# Variants of a nanobody against a flavin reductase family protein

The target is a flavin reductase family protein; the sequence shown may be one domain of it.

Target sequence: MKKKDEVSAFSYLDETIQRLSEPGLLLVSGNMKRANVMTIGWGLLGIFWSKPFFVVAVRPSRYTHKFIEKTRDFTVNVPGRGMEETVAYCGTVSGRDRDKFEERGLTMLPSRRVSSPIIEECIINYECRVAYKTIVNIEELSSSILSLCYPYGDYHTLYFGEILTVHADEKLK

Starting nanobody: QVQLVESGGGLVQAGGSLRLSCAASGSIEEYEYVGWYRQAPGKQRELVAAIPKDGKPKYADSVKGRFTLSRDNAKNTVYLQMNSLKPEDTAVYYCNVMSYRIYWGQGTQVTVSS

Predicted structure:
């Protein structure tokens, strides 16, 4: 088992944002009996309601949406080096009819603060509780974003996840 | 990552036709959608046509009936057949694919002369 240390919510903010941009991060929701993973490339980290937050976006058509709607928590898992193909796979393949954890050799571990598992192979794990959600309102979108990101609707649900704990690989120091 | 290369642009007279191609370095059938956008000088990039993974293509109102989007998954290529071209169609045309990220091609110029 890899050693990870609890860190402050934003100790690895720069690393997290860089990897959100490339190759993407792994979003997990569910429990140890059944969970789903998908790749995210969009997100925000910051201070909201005087607490640290990780805001993630999930389309209603993605299988993971059902899981977050039920659990009201999730983990965000930052991939290590060499995980690029796994990240691409999790972002383009649905877990509806397959077990992406088994297929890609991803090890689920119990989270400390939430029901959604963490991924052992990832270098940083964020455990988040949903404090608020909203659906992207088309009436408030710029026309360029609407046409670029939503040509077929399927407007993202934005989940405002309060960061309850963060663990990072000790080698990141 | 996926690389996209557009081709088939050029100069054509109004009423003419062009076929744009977008070759991808990897499989395109798994993406949420693939599409064509265009940008005229001084304007924002706008949707021309897009096709979702599991659905029918959609077209901007300005091109309906004139443009046809298709794809060949075996060749990882997306096509835009453009008929009855108008000077207003003059733009740089970009293909894209959408997943958890948006990947863009470099663009191909289409110029429609009167």
């Amino acid at each position: 088992m890899k050693k990870k240390d609890e860190v402050s919510a934003f100790s690895y903010l720069d690393e997290t944002i860089q990897r959100l941009s490339e190759p993407g991060l792994l979003l997990v929701s569910g429990n140890m009996k059944r969970a789903n993973v998908m790749t995210i490339g969009w997100g925000l980290l910051g201070i909201f309601w005087s607490k640290p937050f990780f805001v993630v976006a999930v389309r209603p058509s993605r299988y993971t949406h059902k899981f977050i709607e039920k659990t009201r928590d999730f983990t965000v898992n930052v991939p290590g080096r060499g995980m690029e193909e796994t990240v691409a796979y999790c972002g383009t393949v649905s877990g509806r009819d397959r077990d992406k954890f088994e297929e890609r050799g991803l090890t689920m571990l119990p989270s400390r603060r939430v029901s959604s598992p963490i991924i052992e192979e990832c270098i940083i794990n964020y455990e988040c509780r949903v404090a608020y959600k909203t659906i992207v309102n088309i009436e408030e979108l710029s026309s360029s974003i609407l046409s670029l990101c939503y040509p077929y609707g399927d407007y993202h649900t934005l989940y405002f996840g309060e960061i309850l704990t963060v663990h990072a690989d000790e080698k990141l120091k | 990552q996926v690389q996209l290369v557009e081709s088939g642009g050029g100069l054509v007279q109004a009423g003419g036709s062009l076929r744009l191609s977008c070759a991808a370095s990897g499989s395109i059938e798994e993406y949420e959608y693939v599409g064509w956008y265009r940008q005229a000088p001084g304007k924002q990039r706008e949707l021309v046509a897009a096709i979702p993974k599991d659905g029918k293509p959609k077209y901007a109102d300005s091109v309906k009936g004139r443009f046809t989007l298709s794809r060949d998954n075996a060749k990882n290529t997306v096509y835009l057949q453009m008929n009855s071209l108008k000077p207003e169609d003059t733009a740089v045309y970009y293909c894209n694919v959408m997943s958890y990220r948006i990947y863009w091609g470099q663009g191909t110029q289409v110029t429609v002369s009167s």

No binding experiments stand behind this report: the structures and the effects of mutations alike are computed by a structure prediction model. Residues are numbered sequentially along each chain shown, not by an antibody numbering scheme.

1. The first variant combines Y33→L in CDR1 with Y100→L in CDR3. In the starting nanobody, which is the first working design, the Y33 side chain hydrogen-bonds to the backbone of target L148 and rests against target P151. The Y100 side chain hydrogen-bonds to the backbone of target P23 and lies against target T39, I40, A88 and G91. The double variant is predicted to destabilize the complex strongly, and the working design is unchanged. The model does not place either leucine with confidence, so no new contacts can be described. Leucine has neither an aromatic ring nor a hydroxyl, which probably matters at one or both positions, but the pair cannot show which.

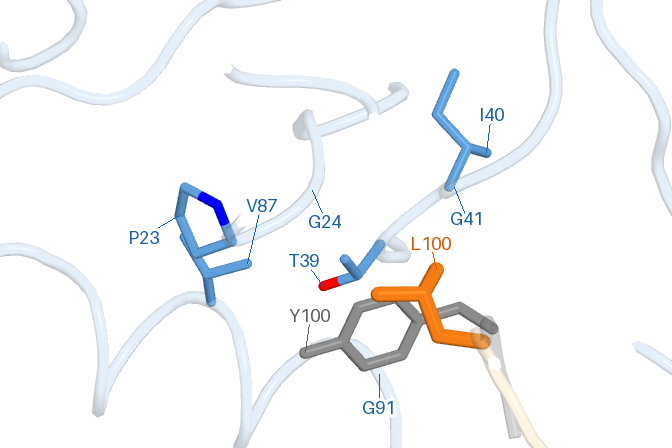
Close-up of Y100→L in the nanobody, with the old side chain gray, the new one orange and target residues, including P23, T39, I40 and G91, in blue. These views use one predicted model apiece and draw its polar contacts as dashes; the discussion ignores those that don't recur across predictions.

2. The next variant pairs E32→Q in CDR1 with Y100→L. In the working design, the nanobody's E32 forms salt bridges with target R59 and R62, while Y100 makes the contacts already described. This variant is a poorer predicted binder and is not carried forward. Q32 still lies against target R59, and L100 keeps only T39 of the target residues that Y100 touched. Glutamine is neutral and cannot replace the salt bridges, and leucine covers less of the target here; either change may contribute to the loss.

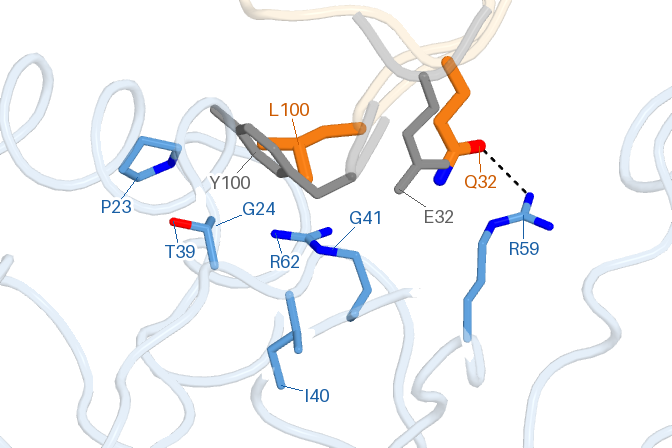
Close-up of E32→Q and Y100→L, with target residues including P23, T39, I40, R59 and R62.

3. A single mutation follows: E30→G in CDR1. The E30 side chain comes only lightly into contact with target T92 and has no charged partner on the target. The variant is predicted to stabilize the complex, and it becomes the working design. G30 keeps the same slight contact with T92. Elsewhere, the nanobody's E32 loses its salt bridge with target R59 but keeps the one with R62, and Y100 loses its hydrogen bond to the backbone of P23. These contacts do not explain the improvement: removing an unpaired charge may cost little, but that alone does not account for a gain.

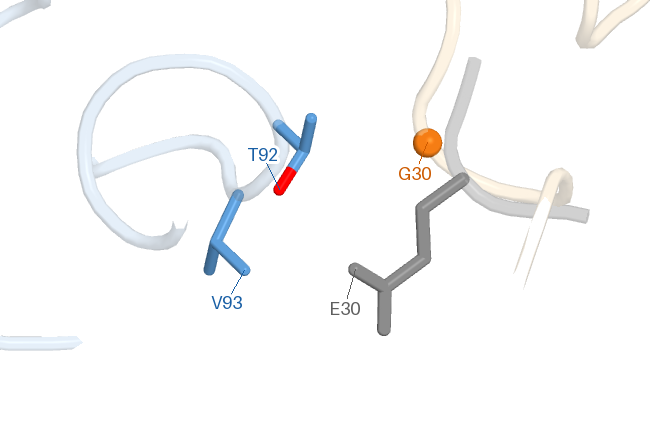
Close-up of E30→G, with target residues T92 and V93.

4. Two mutations are now added to the working design: G30→H in CDR1 and A50→K in CDR2. G30 only grazes target T92, and the small A50 side chain sits against target P151. The variant ranks worse, so the working design stays as it was. H30 touches T92 no more than glycine did, and K50 still sits against P151. The nanobody's Y100 regains its hydrogen bond to the backbone of target P23 but gives up contact with G41, and E32 loses its salt bridge with target R62. That lost charge pairing may contribute, but neither mutation can be singled out.

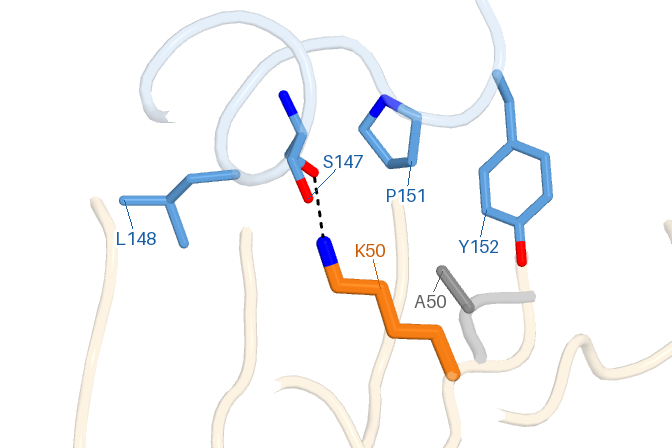
Close-up of A50→K, with target residues S147, L148, P151 and Y152.

5. This variant carries A50→M in CDR2 and Y100→Q in CDR3. In the working design, A50 touches target P151, and Y100 lies against target T39, I40, G41, A88 and G91. Together the mutations are predicted to diminish binding, and they are dropped. M50 reaches target Y152 as well as P151. Q100 keeps T39 and I40, loses its other packing contacts, and gains a hydrogen bond from its own backbone to target W42. Glutamine lacks an aromatic ring and covers less of the target than tyrosine, a likely weakness that the larger side chain at position 50 does not offset.

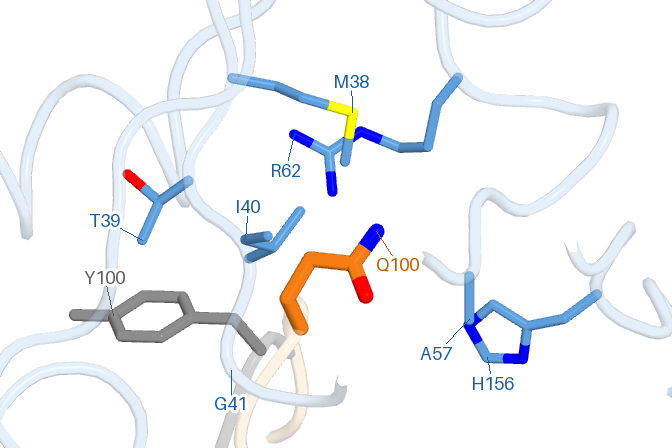
Close-up of Y100→Q, with target residues including T39, I40, G41 and R62.

6. Here E32→I in CDR1 is joined by M98→N in CDR3. The nanobody's E32 forms a salt bridge with target R62 but also lies near target D154, which has the same charge. M98 packs against target C149. The variant is a poorer predicted binder, and the working design does not change. I32 rests on target R59. N98 exchanges the contact with C149 for a side-chain hydrogen bond to the backbone of L148, and Y100 loses its contact with G41. Isoleucine cannot form a salt bridge and asparagine is a poor substitute for methionine's nonpolar contact, so either or both may be responsible.

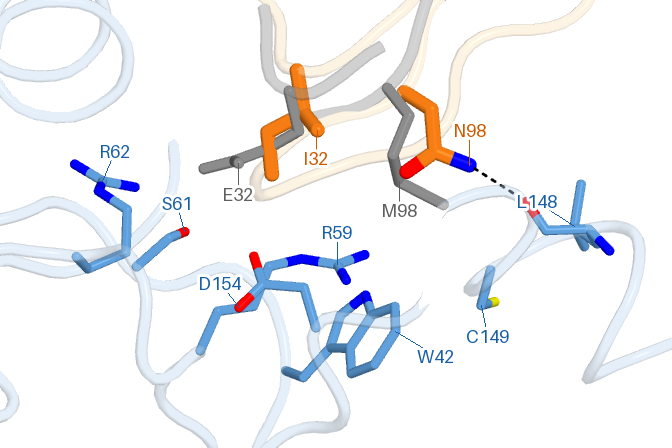
Close-up of E32→I and M98→N, with target residues including R59, R62, L148, C149 and D154.

7. P52→Y is tested alone in CDR2. P52 packs against target Y152. The larger aromatic residue is predicted to destabilize the complex, so proline is retained. Y52 still packs against the same target tyrosine, and the contacts give no clear reason for the loss. The added bulk may be hard to accommodate, but this is only a possibility.

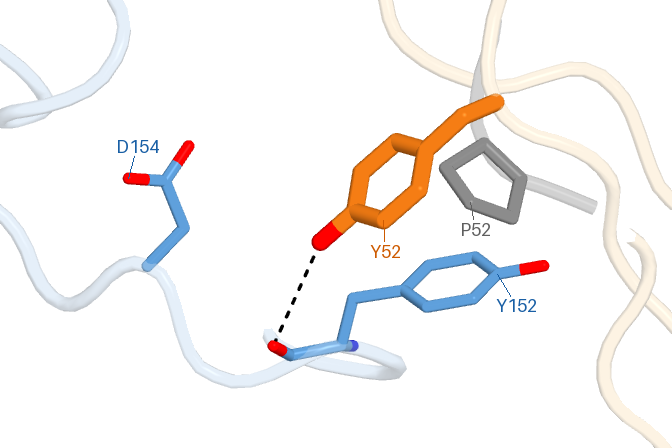
Close-up of P52→Y, with target residues Y152 and D154.

8. Y31→D in CDR1 and R101→G in CDR3 are made together. In the working design, Y31 packs against target T92. R101 forms a salt bridge with target E22, and its side chain also hydrogen-bonds to the backbone of S21. The variant is predicted to diminish binding severely and is rejected. Neither new residue is placed confidently, so their contacts remain unknown. Glycine has no side chain with which to replace arginine's two polar contacts, a plausible contributor to the loss, although Y31→D may also matter.

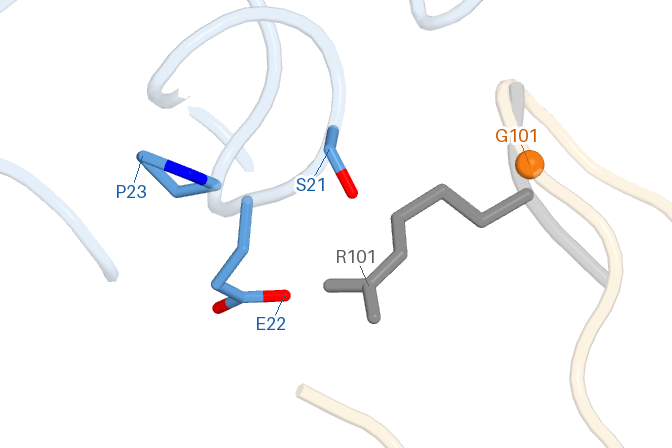
Close-up of R101→G, with target residues S21, E22 and P23.

9. The next pair is Y33→R in CDR1 and N96→R in CDR3. Y33 hydrogen-bonds through its side chain to the backbone of target L148 and packs against P151, whereas N96 makes only slight contact with L148. The variant ranks worse, leaving the working design in place. R33 forms a salt bridge with target D154 and packs against Y152, but it also sits near the like-charged R59. R96 hydrogen-bonds through its side chain to the backbone of L148. Meanwhile, the nanobody's E32 no longer lies near D154, and I102 loses its contact with L148. Repulsion between R33 and R59 may help explain why the new polar contacts bring no predicted gain.

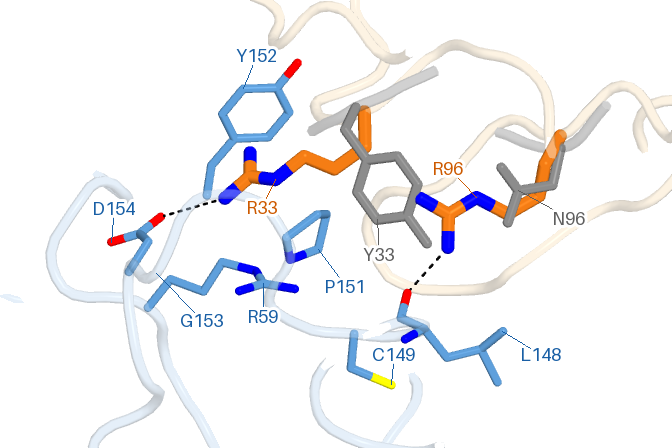
Close-up of Y33→R and N96→R, with target residues including R59, L148, P151, Y152 and D154.

10. E32→Y in CDR1 is combined with S99→A in CDR3. E32 forms a salt bridge with target R62 while lying near the like-charged D154, and S99 only brushes target G91. The pair is predicted to boost binding and becomes the working design. Y32 packs against target R59, Y150, P151, Y152 and G153, and its side chain hydrogen-bonds to the backbone of Y152 and G153. A99 makes slight contact with G91 and T92, while Y100 loses its contact with G41. Tyrosine's broad ring and polar hydroxyl offer a plausible reason for the gain despite the lost salt bridge, but the contribution of S99→A is not isolated.

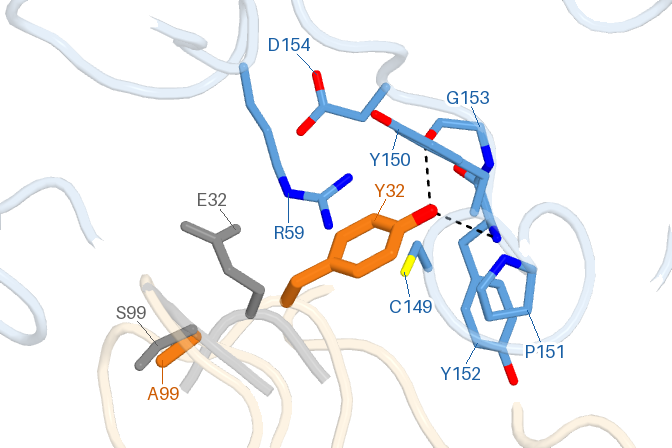
Close-up of E32→Y and S99→A, with target residues including R59, Y150, P151, Y152 and G153.

11. Two further mutations are P52→N in CDR2 and Y100→F in CDR3. P52 packs against target Y152. Y100 hydrogen-bonds through its side chain to the backbone of P23 and packs against target T39, A88 and G91. This variant is a better predicted binder and replaces the working design. N52 still packs against Y152. F100 keeps T39 and G91 but loses A88 and the hydrogen bond to P23. A backbone hydrogen bond to Y152 now comes from the nanobody's K56 instead of K58. Phenylalanine retains the aromatic ring, which may be the more important part of the residue at position 100, though the gain could also come from N52.

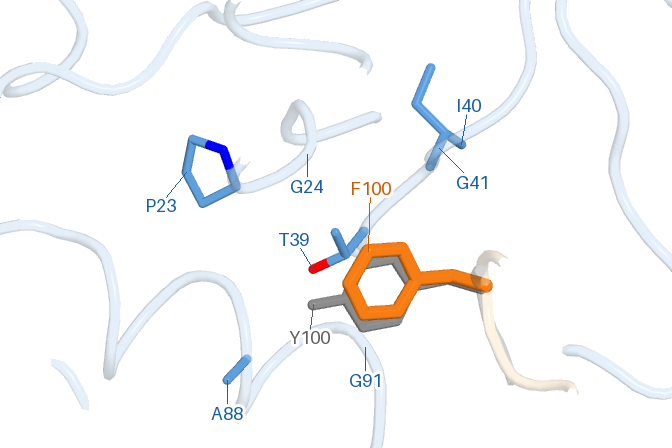
Close-up of Y100→F, with target residues including P23, T39, A88 and G91.

12. Y32→T in CDR1 and F100→L in CDR3 are now introduced together. Y32 packs against target R59, Y150, P151 and Y152 and hydrogen-bonds through its side chain to the backbone of Y152 and G153. F100 packs against target T39 and G91. The variant is predicted to destabilize the complex strongly and is not kept. T32 makes only slight contact with R59. L100 touches T39, I40 and G41, and its backbone hydrogen-bonds to W42; N52 and K58 also gain backbone hydrogen bonds to Y152. These gains do not rescue the prediction, perhaps because threonine is too small to replace tyrosine's broad contact, although the loss of the ring at position 100 may also contribute.

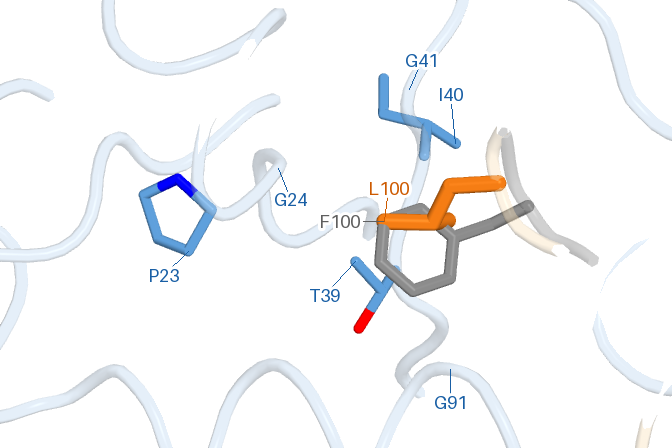
Close-up of F100→L, with target residues including P23, T39, I40, G41 and G91.

13. P57→L is a single mutation in CDR2, where P57 makes only slight contact with target Y152. The variant ranks level with the working design, which remains unchanged. L57 makes the same slight contact. With so little contact before or after the mutation, a negligible effect is unsurprising.

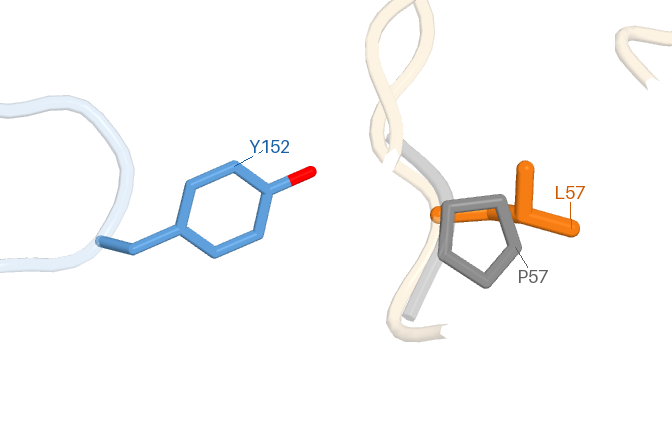
Close-up of P57→L, with target residue Y152.

14. This variant changes neighboring CDR1 residues through Y32→I and Y33→L. Y32 makes the broad contacts and hydrogen bonds described above. Y33 packs against target L148, P151 and Y152, and its side chain hydrogen-bonds to the backbone of L148. The pair ranks worse and is set aside. I32 keeps only R59, while L33 keeps P151 and Y152 but loses L148. Neither aliphatic side chain can form the hydrogen bonds made by the tyrosines, a likely part of the loss that cannot be divided between the two positions.

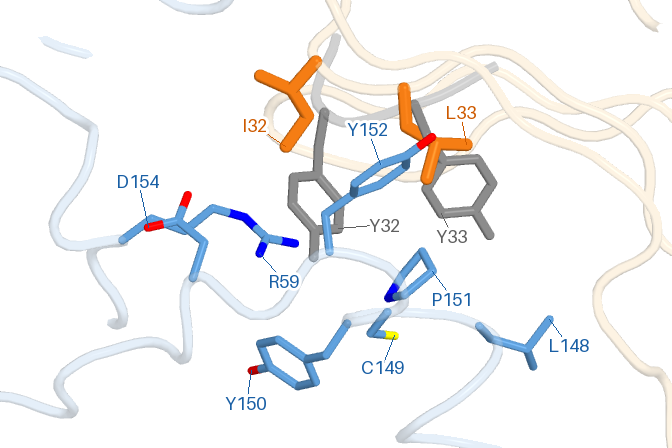
Close-up of Y32→I and Y33→L, with target residues including R59, L148, P151, Y152 and D154.

15. Y32→H in CDR1 is paired with K58→L in CDR2. Y32 has the same broad contacts as before, while K58 packs against target P151 and Y152 and hydrogen-bonds through its side chain to the backbone of P151. Predicted binding is essentially unchanged, and the working design is retained. H32 packs against R59 and D154, and L58 keeps both packing contacts but not the hydrogen bond. A50 now packs against Y152, and N52 gains a backbone hydrogen bond to it. These gains may balance the losses, but the pair does not show that either substitution is neutral alone.

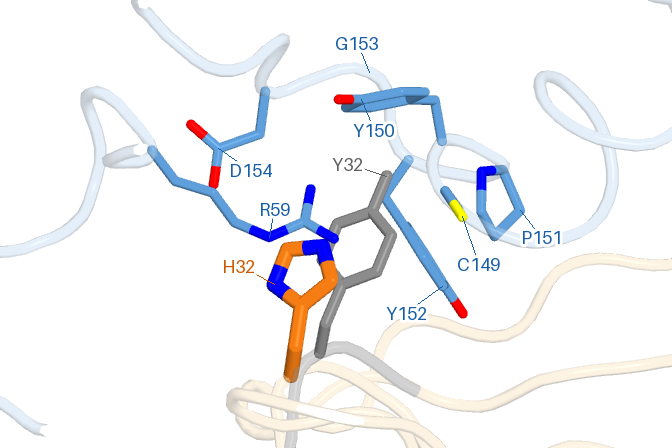
Close-up of Y32→H, with target residues including R59, Y150, P151, Y152 and D154.

The best design overall is the variant from paragraph 11, which carries E30→G, E32→Y, P52→N, S99→A and Y100→F. It ranks far better than the starting nanobody, and its interface is predicted with confidence.

Final nanobody: QVQLVESGGGLVQAGGSLRLSCAASGSIEGYYYVGWYRQAPGKQRELVAAINKDGKPKYADSVKGRFTLSRDNAKNTVYLQMNSLKPEDTAVYYCNVMAFRIYWGQGTQVTVSS

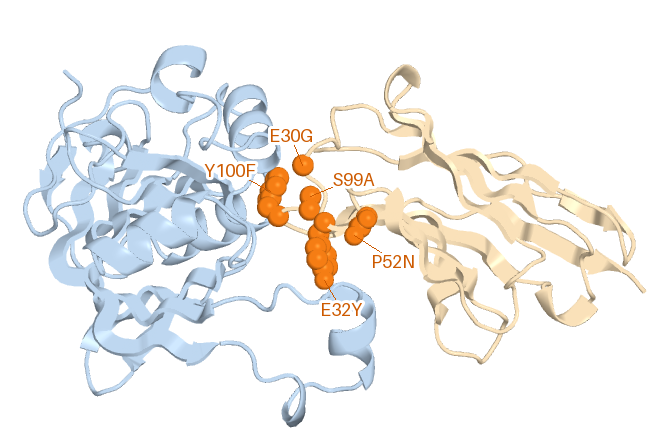
The whole final complex, with the target pale blue, the nanobody pale orange and the side chains that differ from the start shown as orange spheres.

**What this target favors in a binder**

The predictions favor a broad aromatic residue at nanobody position 32, facing target R59 and the loop from Y150 to G153. Tyrosine is the best-supported choice; histidine holds level only alongside K58→L, and the variants with glutamine, isoleucine or threonine rank worse, always with a second mutation present. At position 33, tyrosine joins nonpolar packing to a hydrogen bond with the backbone of L148, and the variants carrying leucine or arginine there fare worse.

Position 100 appears to need an aromatic ring against target T39 and G91. Phenylalanine is accepted without tyrosine's hydrogen bond, while every variant with leucine or glutamine there ranks worse, though each includes another mutation. R101 is worth keeping for its pairing with target E22, and M98 for its nonpolar contact with C149, but both lessons rest on paired mutations.

At position 52, tyrosine is disfavored on its own, while asparagine is accepted alongside Y100→F. Glycine is favored over glutamate at position 30, for reasons the contacts leave open. Position 57 tolerates leucine and offers little leverage. Overall, the predictions advise against trading the central aromatic residues for small or aliphatic ones, and against assuming that a new salt bridge or hydrogen bond will repay the loss of a well-packed ring.